# Substitutions in a nanobody against quinol monooxygenase

Target, a quinol monooxygenase from Bacillota: MIKIVAKNYVKADKVKDYIELAKKLVIATNDKDAGCVHYQLYQDTKDPQVLTFLEEWESEEHLKQHMEAEHFKEMVPALSKFQEKPGELNIYRVAE

Starting nanobody, numbered sequentially along the chain: EVQLVESGGGLVQAGGSLRLSCVASGINLSRNLMAWYRQPPGNERDWVATIFLKLTVYADSVKGRFTVSRDNAKNTLYLQMNSLEPEDTATYYCWDMNAYIWGQGTLVTVSS

Here is the predicted structure of the unmutated complex.
């Protein structure tokens, strides 16, 4: 099991547009991508410009298939245009 | 300052090979989602390949001919292009999802 935290810093005047597009990605990922355990967009309660994807995948192979999907290849680059600075991508496994 | 600089493009005969490089400065590529895109003359940018950690994925049109790799010590992303076809003619761009930046591009021309 792989957990991903993808934190994004969105331009103040683009927050609504970002959320609208990102929700389409969330719906498509949950509908079409095998091994998707959790995939959702969250907004920081203190800073509305901080939008974070929290993801869980059953395996690296399922994550690979997600990255091959048309919705990923189209929407992920499109979302990047709304960001004001580099995001943070963190990957976790269950602590042993 | 964060920069991506592509190099290694040029003119090559069909069936030939080229290796493209993308050197990063101001960021560490080892943990980033990195991709190669290409823009054929007069067309939009098309996705070519993505690398994330040890995972690599390719567009169907290049699968089996192109290999994306990374040298963490040199902070450099590579695209090895084999069995080149005229349809591979494009400006090739390196993209860093985490930094949301593109390189300036390197032109590849494949003659028949």
């Amino acid at each position: 099991m792989i957990k991903i935290v993808a934190k994004n810093y969105v331009k103040a005047d683009k927050v609504k547009d970002y959320i609208e597009l990102a929700k389409k990605l969330v719906i498509a990922t949950n509908d079409k991508d095998a091994g998707c355990v959790h995939y959702q967009l969250y907004q920081d309660t203190k800073d509305p410009q901080v939008l974070t994807f929290l993801e869980e995948w059953e395996s690296e192979e399922h994550l690979k298939q997600h990255m091959e999907a048309e919705h990923f290849k189209e929407m992920v680059p499109a979302l990047s245009k709304f960001q004001e600075k580099p995001g943070e991508l963190n990957i976790y496994r269950v602590a042993e | 300052e964060v920069q991506l600089v592509e190099s290694g493009g040029g003119l090559v005969q069909a069936g030939g090979s080229l290796r493209l490089s993308c050197v990063a400065s101001g960021i560490n590529l080892s943990r980033n989602l990195m991709a190669w895109y290409r823009q054929p003359p007069g067309n939009e940018r098309d996705w070519v390949a993505t690398i994330f950690l040890k995972l690599t994925v390719y567009a169907d049109s290049v699968k089996g001919r192109f290999t994306v790799s990374r040298d963490n010590a040199k902070n450099t992303l590579y695209l090895q292009m084999n069995s080149l076809e005229p349809e591979d003619t494009a400006t090739y761009y390196c993209w860093d999802m985490n930094a949301y930046i593109w390189g300036q591009g390197t032109l590849v021309t494949v003659s028949s």

Every structure and binding outcome described here was computed rather than measured.

## Mutant 1: A99L

The predicted effect of A99L, in CDR3, was negative. Ala99 had rested against Pro86 in a target loop, but the leucine mutant could not be docked reliably. There may have been room for only a small side chain. The starting design remained the parent.

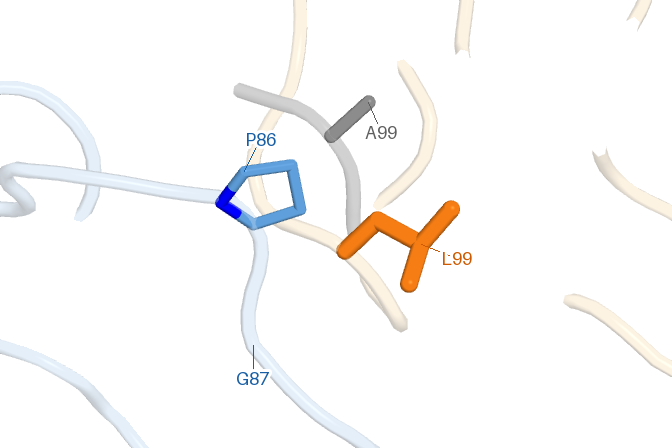
A99L beside target Pro86 and Gly87, with the old side chain gray, the new one orange and target residues blue. The close-ups each come from a single predicted structure, whose polar contacts are dashed; a bond that most other predictions lack is treated as absent in the text.

## Mutant 2: K54H

K54H, in CDR2, was predicted to be about neutral and was not kept. Lys54 had formed a salt bridge with Glu60 on a target helix, whereas histidine made no lasting contact. The charge pair apparently contributed little.

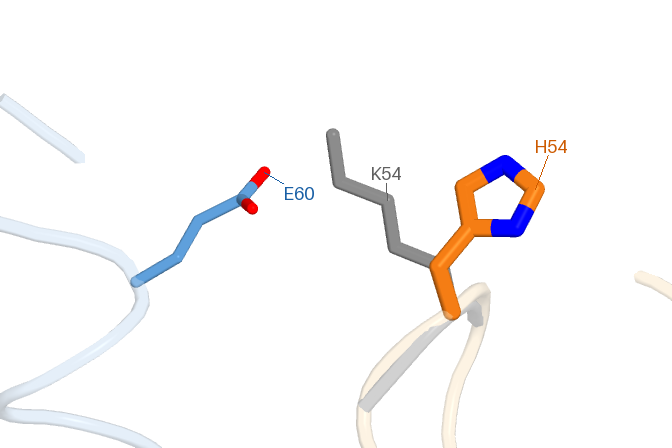
K54H near target Glu60.

## Mutant 3: L55S and M97F

Together, L55S and M97F had a negative predicted effect. Leu55 in CDR2 had lain against target Leu63 and Met67, and Met97 in CDR3 against target Val76, all on helices. The mutant's placement was uncertain. Serine removed hydrophobic surface and phenylalanine added rigid bulk, and either could have been responsible.

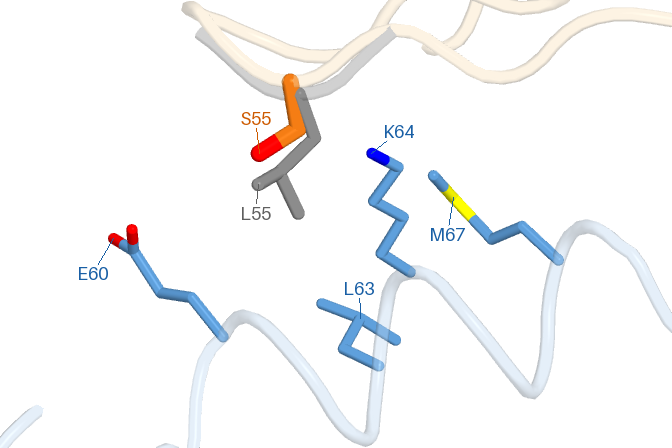
L55S laid onto the parent's pose, with target Glu60, Leu63, Lys64 and Met67.

## Mutant 4: L55H

For L55H, too, the predicted effect was negative. Leucine's packing against target Leu63 and Met67 gave way to a complex with no dependable arrangement. A polar ring probably suited these nonpolar side chains less well than leucine did.

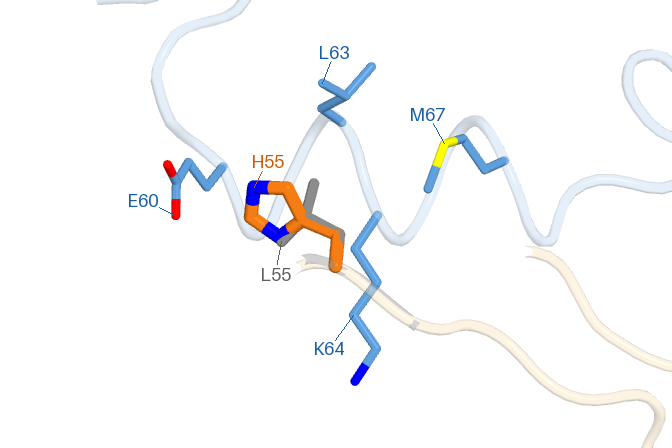
L55H superimposed on the parent's pose, with target Glu60, Leu63, Lys64 and Met67.

## Mutant 5: F52K

F52K, in CDR2, gave a negative predicted effect. Phe52 had covered a hydrophobic patch formed by the target's helix residues Leu63 and Met67 and strand residues Leu89 and Ile91. With lysine, no convincing binding mode emerged, plausibly because burying a charge there was costly.

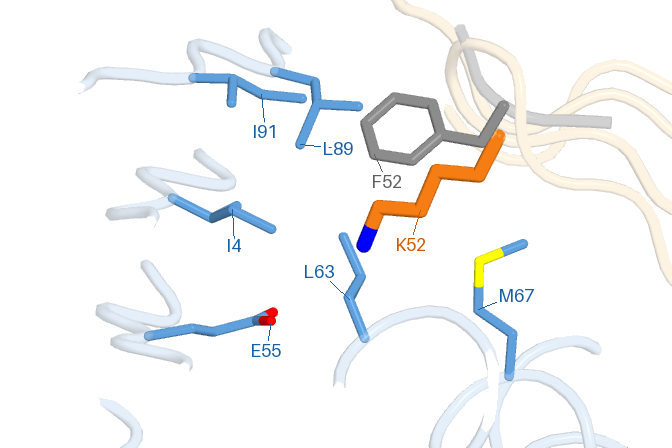
F52K among target Ile4, Glu55, Leu63, Met67, Leu89 and Ile91.

## Mutant 6: R31L and M97F

The predicted effect of pairing R31L with M97F was negative. Arg31 in CDR1 had only grazed target Leu89, while Met97 had leaned on target Val76. The mutant's position was unresolved. Its sharing M97F with mutant 3 cast suspicion on phenylalanine, but that substitution was never tested alone.

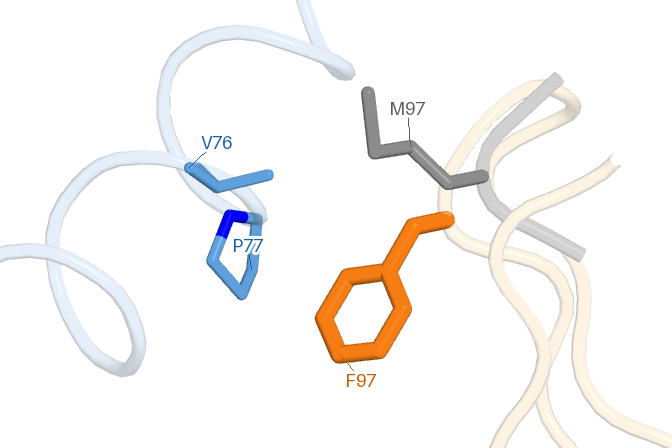
M97F near target Val76 and Pro77.

## Mutant 7: F52W and N98R

Combining F52W with N98R was negative in the prediction. Phe52 had occupied the target's hydrophobic patch, and Asn98 in CDR3 had shared a backbone-to-backbone hydrogen bond with target Gly87. Neither interaction could be confirmed in the poorly defined mutant complex. Tryptophan may have crowded the patch, or arginine may have disturbed the loop.

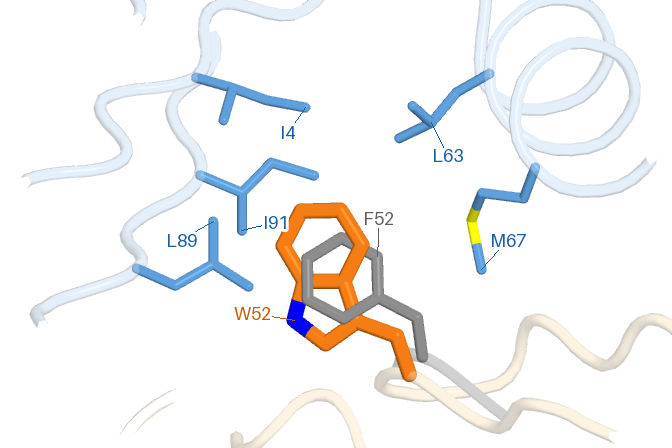
F52W with target Ile4, Leu63, Met67, Leu89 and Ile91.

## Mutant 8: F52E

F52E had a negative predicted effect. Replacing the ring that touched target Leu63, Met67, Leu89 and Ile91 with a carboxylate left no credible docking. Taken with F52K, this suggested that the patch disfavored charge of either sign.

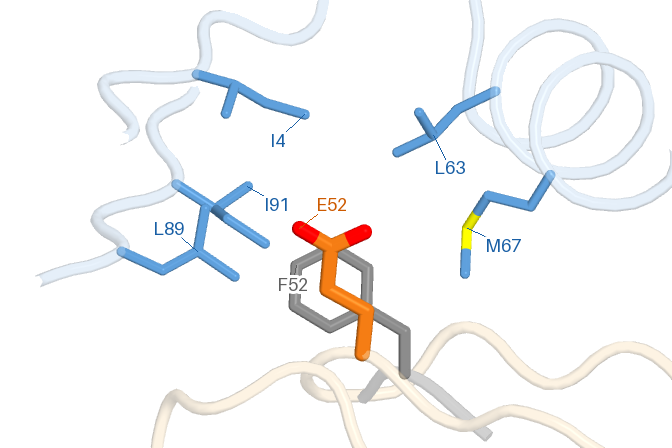
F52E facing target Ile4, Leu63, Met67, Leu89 and Ile91.

## Mutant 9: F52L and N98Q

With F52L and N98Q, the predicted effect was positive, and this mutant became the parent. Leu52 retained phenylalanine's contacts with target Met67, Leu89 and Ile91, though not Leu63. Gln98 preserved the backbone bond to target Gly87 and added packing against Leu89. Leucine kept the site nonpolar and glutamine offered more reach, but their contributions could not be separated.

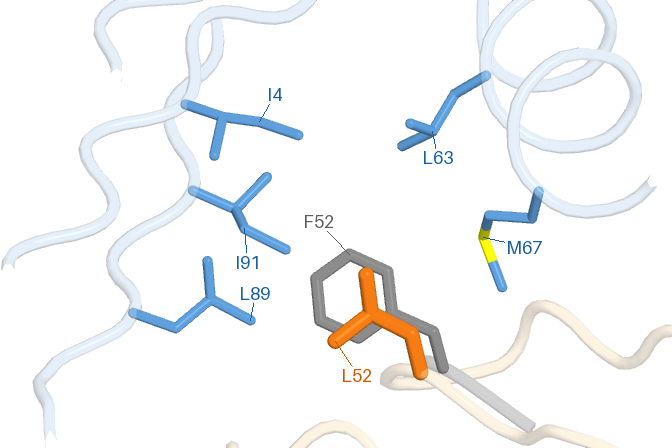
F52L amid target Ile4, Leu63, Met67, Leu89 and Ile91.

## Mutant 10: L52Q

L52Q produced a strongly negative predicted effect. Leucine had nestled against target Met67, Leu89 and Ile91, while the glutamine mutant had no trustworthy placement. Since glutamine is uncharged and similar in size, polarity itself seemed to be the problem.

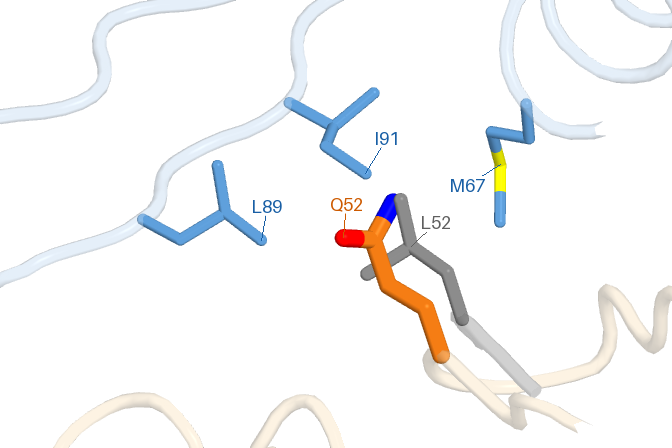
L52Q with target Met67, Leu89 and Ile91.

## Mutant 11: Y100N

The predicted effect of Y100N, in CDR3, was strongly positive, and the substitution was carried forward. In the parent, Tyr100 had touched target Ser80 and Lys81 at the end of a helix. Asn100 kept these contacts, reached target Gln83 and hydrogen-bonded to the Lys81 backbone.

Nearby, nanobody Met97 gained packing on target Pro77 and a backbone hydrogen bond to Ser80, while nanobody Gln98 gained one to target Gln83. The compact amide probably let CDR3 settle closer to this polar surface.

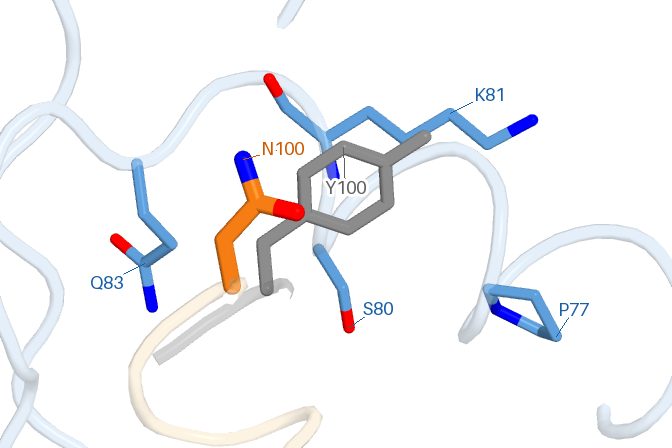
Y100N beside target Pro77, Ser80, Lys81 and Gln83.

## Mutant 12: N100R

N100R was strongly negative in its predicted effect. Asparagine's fit against target Ser80, Lys81 and Gln83, including its hydrogen bond, was replaced by an uncertain complex. Arginine may have been too long, or its charge unwelcome near target Lys81.

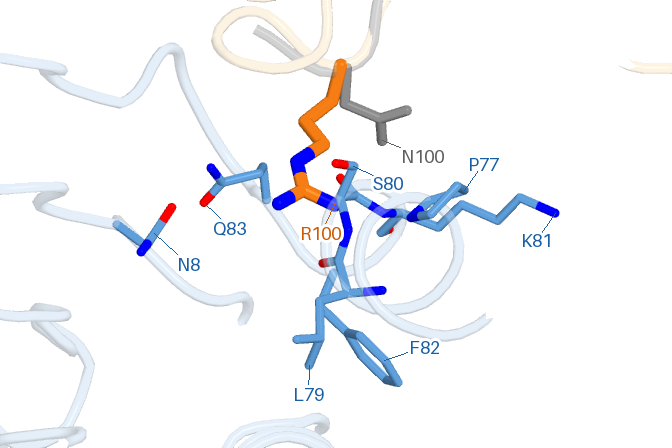
N100R laid onto the parent's pose, with target residues including Pro77, Ser80, Lys81 and Gln83.

## Mutant 13: V57A

A strongly negative predicted effect followed V57A, in CDR2. Valine had spanned Lys64, Met67 and Glu68 on a target helix, but alanine reached only Glu68. Nanobody Met97 and Asn100 also lost packing on target Pro77 and Gln83, respectively. Contacts gained by nanobody Leu52 with target Leu89, and Gln98 with target Gly87, did not compensate. Valine's branches likely helped seat CDR2 on the helix.

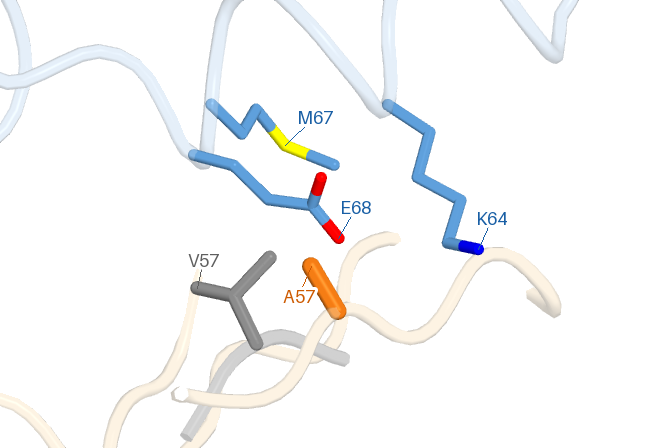
V57A against target Lys64, Met67 and Glu68.

## Mutant 14: M97N

M97N had a positive predicted effect and joined the parent. Methionine had packed against target Val76 and Pro77, with a backbone hydrogen bond to Ser80; asparagine merely brushed target Val76, Ser80 and Gln83.

Nanobody Asn100 gained a hydrogen bond to target Ser80, and Gln98 gained packing on target Gly87. However, nanobody Trp95 lost its contact with target Ser80, and Asn100 its contact with Gln83. These trades did not clearly explain the improvement, though a shorter side chain may have eased the fit of CDR3.

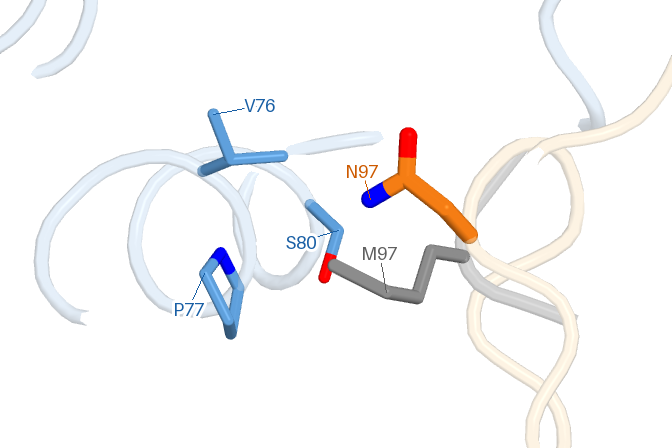
M97N near target Val76, Pro77 and Ser80.

## Mutant 15: V57A

In the new parent, the predicted effect of V57A was again strongly negative. Alanine kept target Glu68 but gave up Lys64 and Met67, and nanobody Leu55 also lost Met67. The repeat in a second background supported a role for valine in holding CDR2 against the helix.

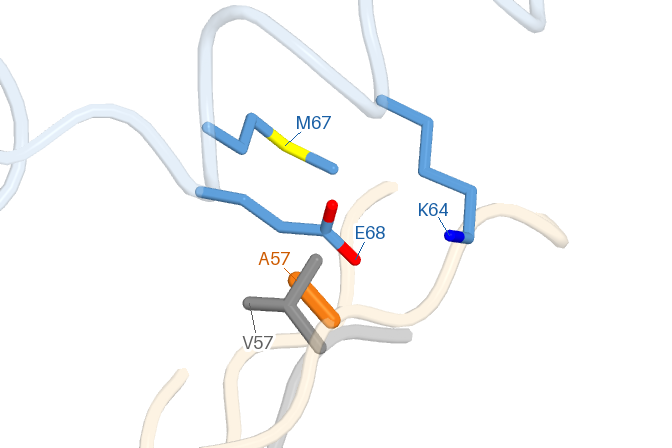
V57A with target Lys64, Met67 and Glu68.

## Mutant 16: K54H

Once more, K54H made essentially no predicted difference, so lysine stayed. This time histidine replaced the salt bridge to target Glu60 with a hydrogen bond. As the outcome had been similar without that bond, pairing with Glu60 seemed dispensable.

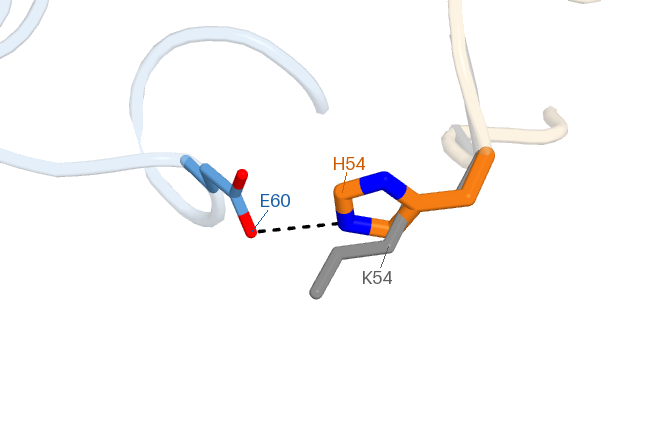
K54H beside target Glu60.

## Mutant 17: R31N

The predicted effect of R31N was roughly neutral, and the parent was retained. Arg31 had by now formed a hydrogen bond to Asn90 on a target strand, whereas the shorter asparagine only skimmed target Leu89 and Ile91. That bond evidently mattered little.

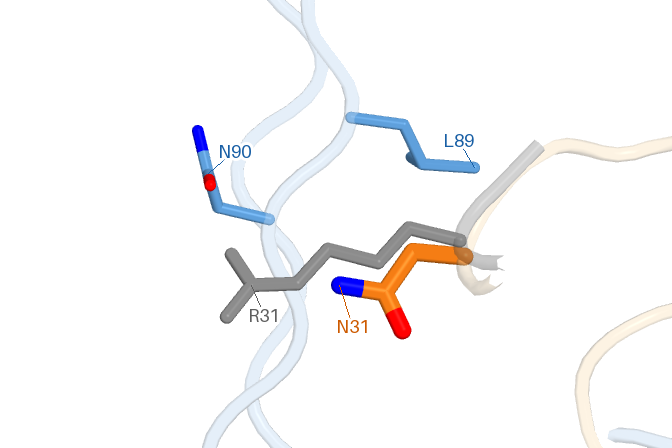
R31N near target Leu89 and Asn90.

## What the predictions favor

The best design was mutant 14, carrying F52L, M97N, N98Q and Y100N. It had a confidently modelled interface and was predicted to bind far better than the starting nanobody.

Final sequence: EVQLVESGGGLVQAGGSLRLSCVASGINLSRNLMAWYRQPPGNERDWVATILLKLTVYADSVKGRFTVSRDNAKNTLYLQMNSLEPEDTATYYCWDNQANIWGQGTLVTVSS

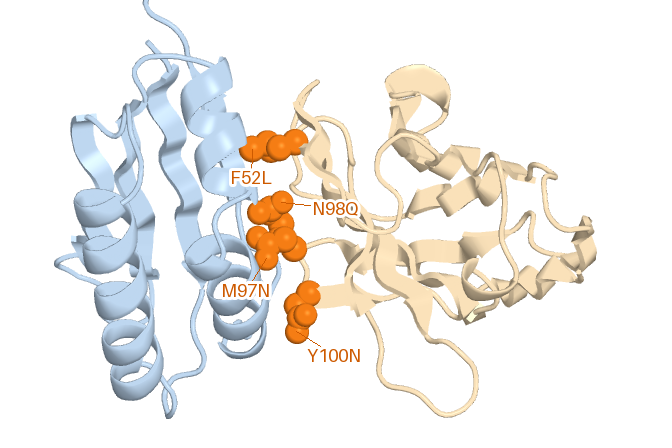
The final complex, with the target pale blue, the nanobody pale orange and the side chains that differ from the start as orange spheres.

In CDR2, the predictions favored nonpolar side chains on the target surface around Leu63, Met67 and Ile91: leucine or phenylalanine at 52, leucine at 55 and valine at 57. Nanobody Leu33, Trp47, Leu53 and Trp95 also packed against target Phe72, Lys73, Ile91 and Pro77, respectively, but were never varied.

In CDR3, they favored compact residues and hydrogen bonds along the target's Ser80 to Gly87 stretch: asparagine at 97 and 100, and alanine at 99. Gln98 bonded to target Gln83 and Gly87, although its own benefit was never isolated. Nanobody positions 31 and 54 tolerated the polar replacements tried alone.

The predictions argued against charged or polar residues at nanobody position 52, histidine at 55, trimming Val57 to alanine, and bulky side chains at 99 and 100.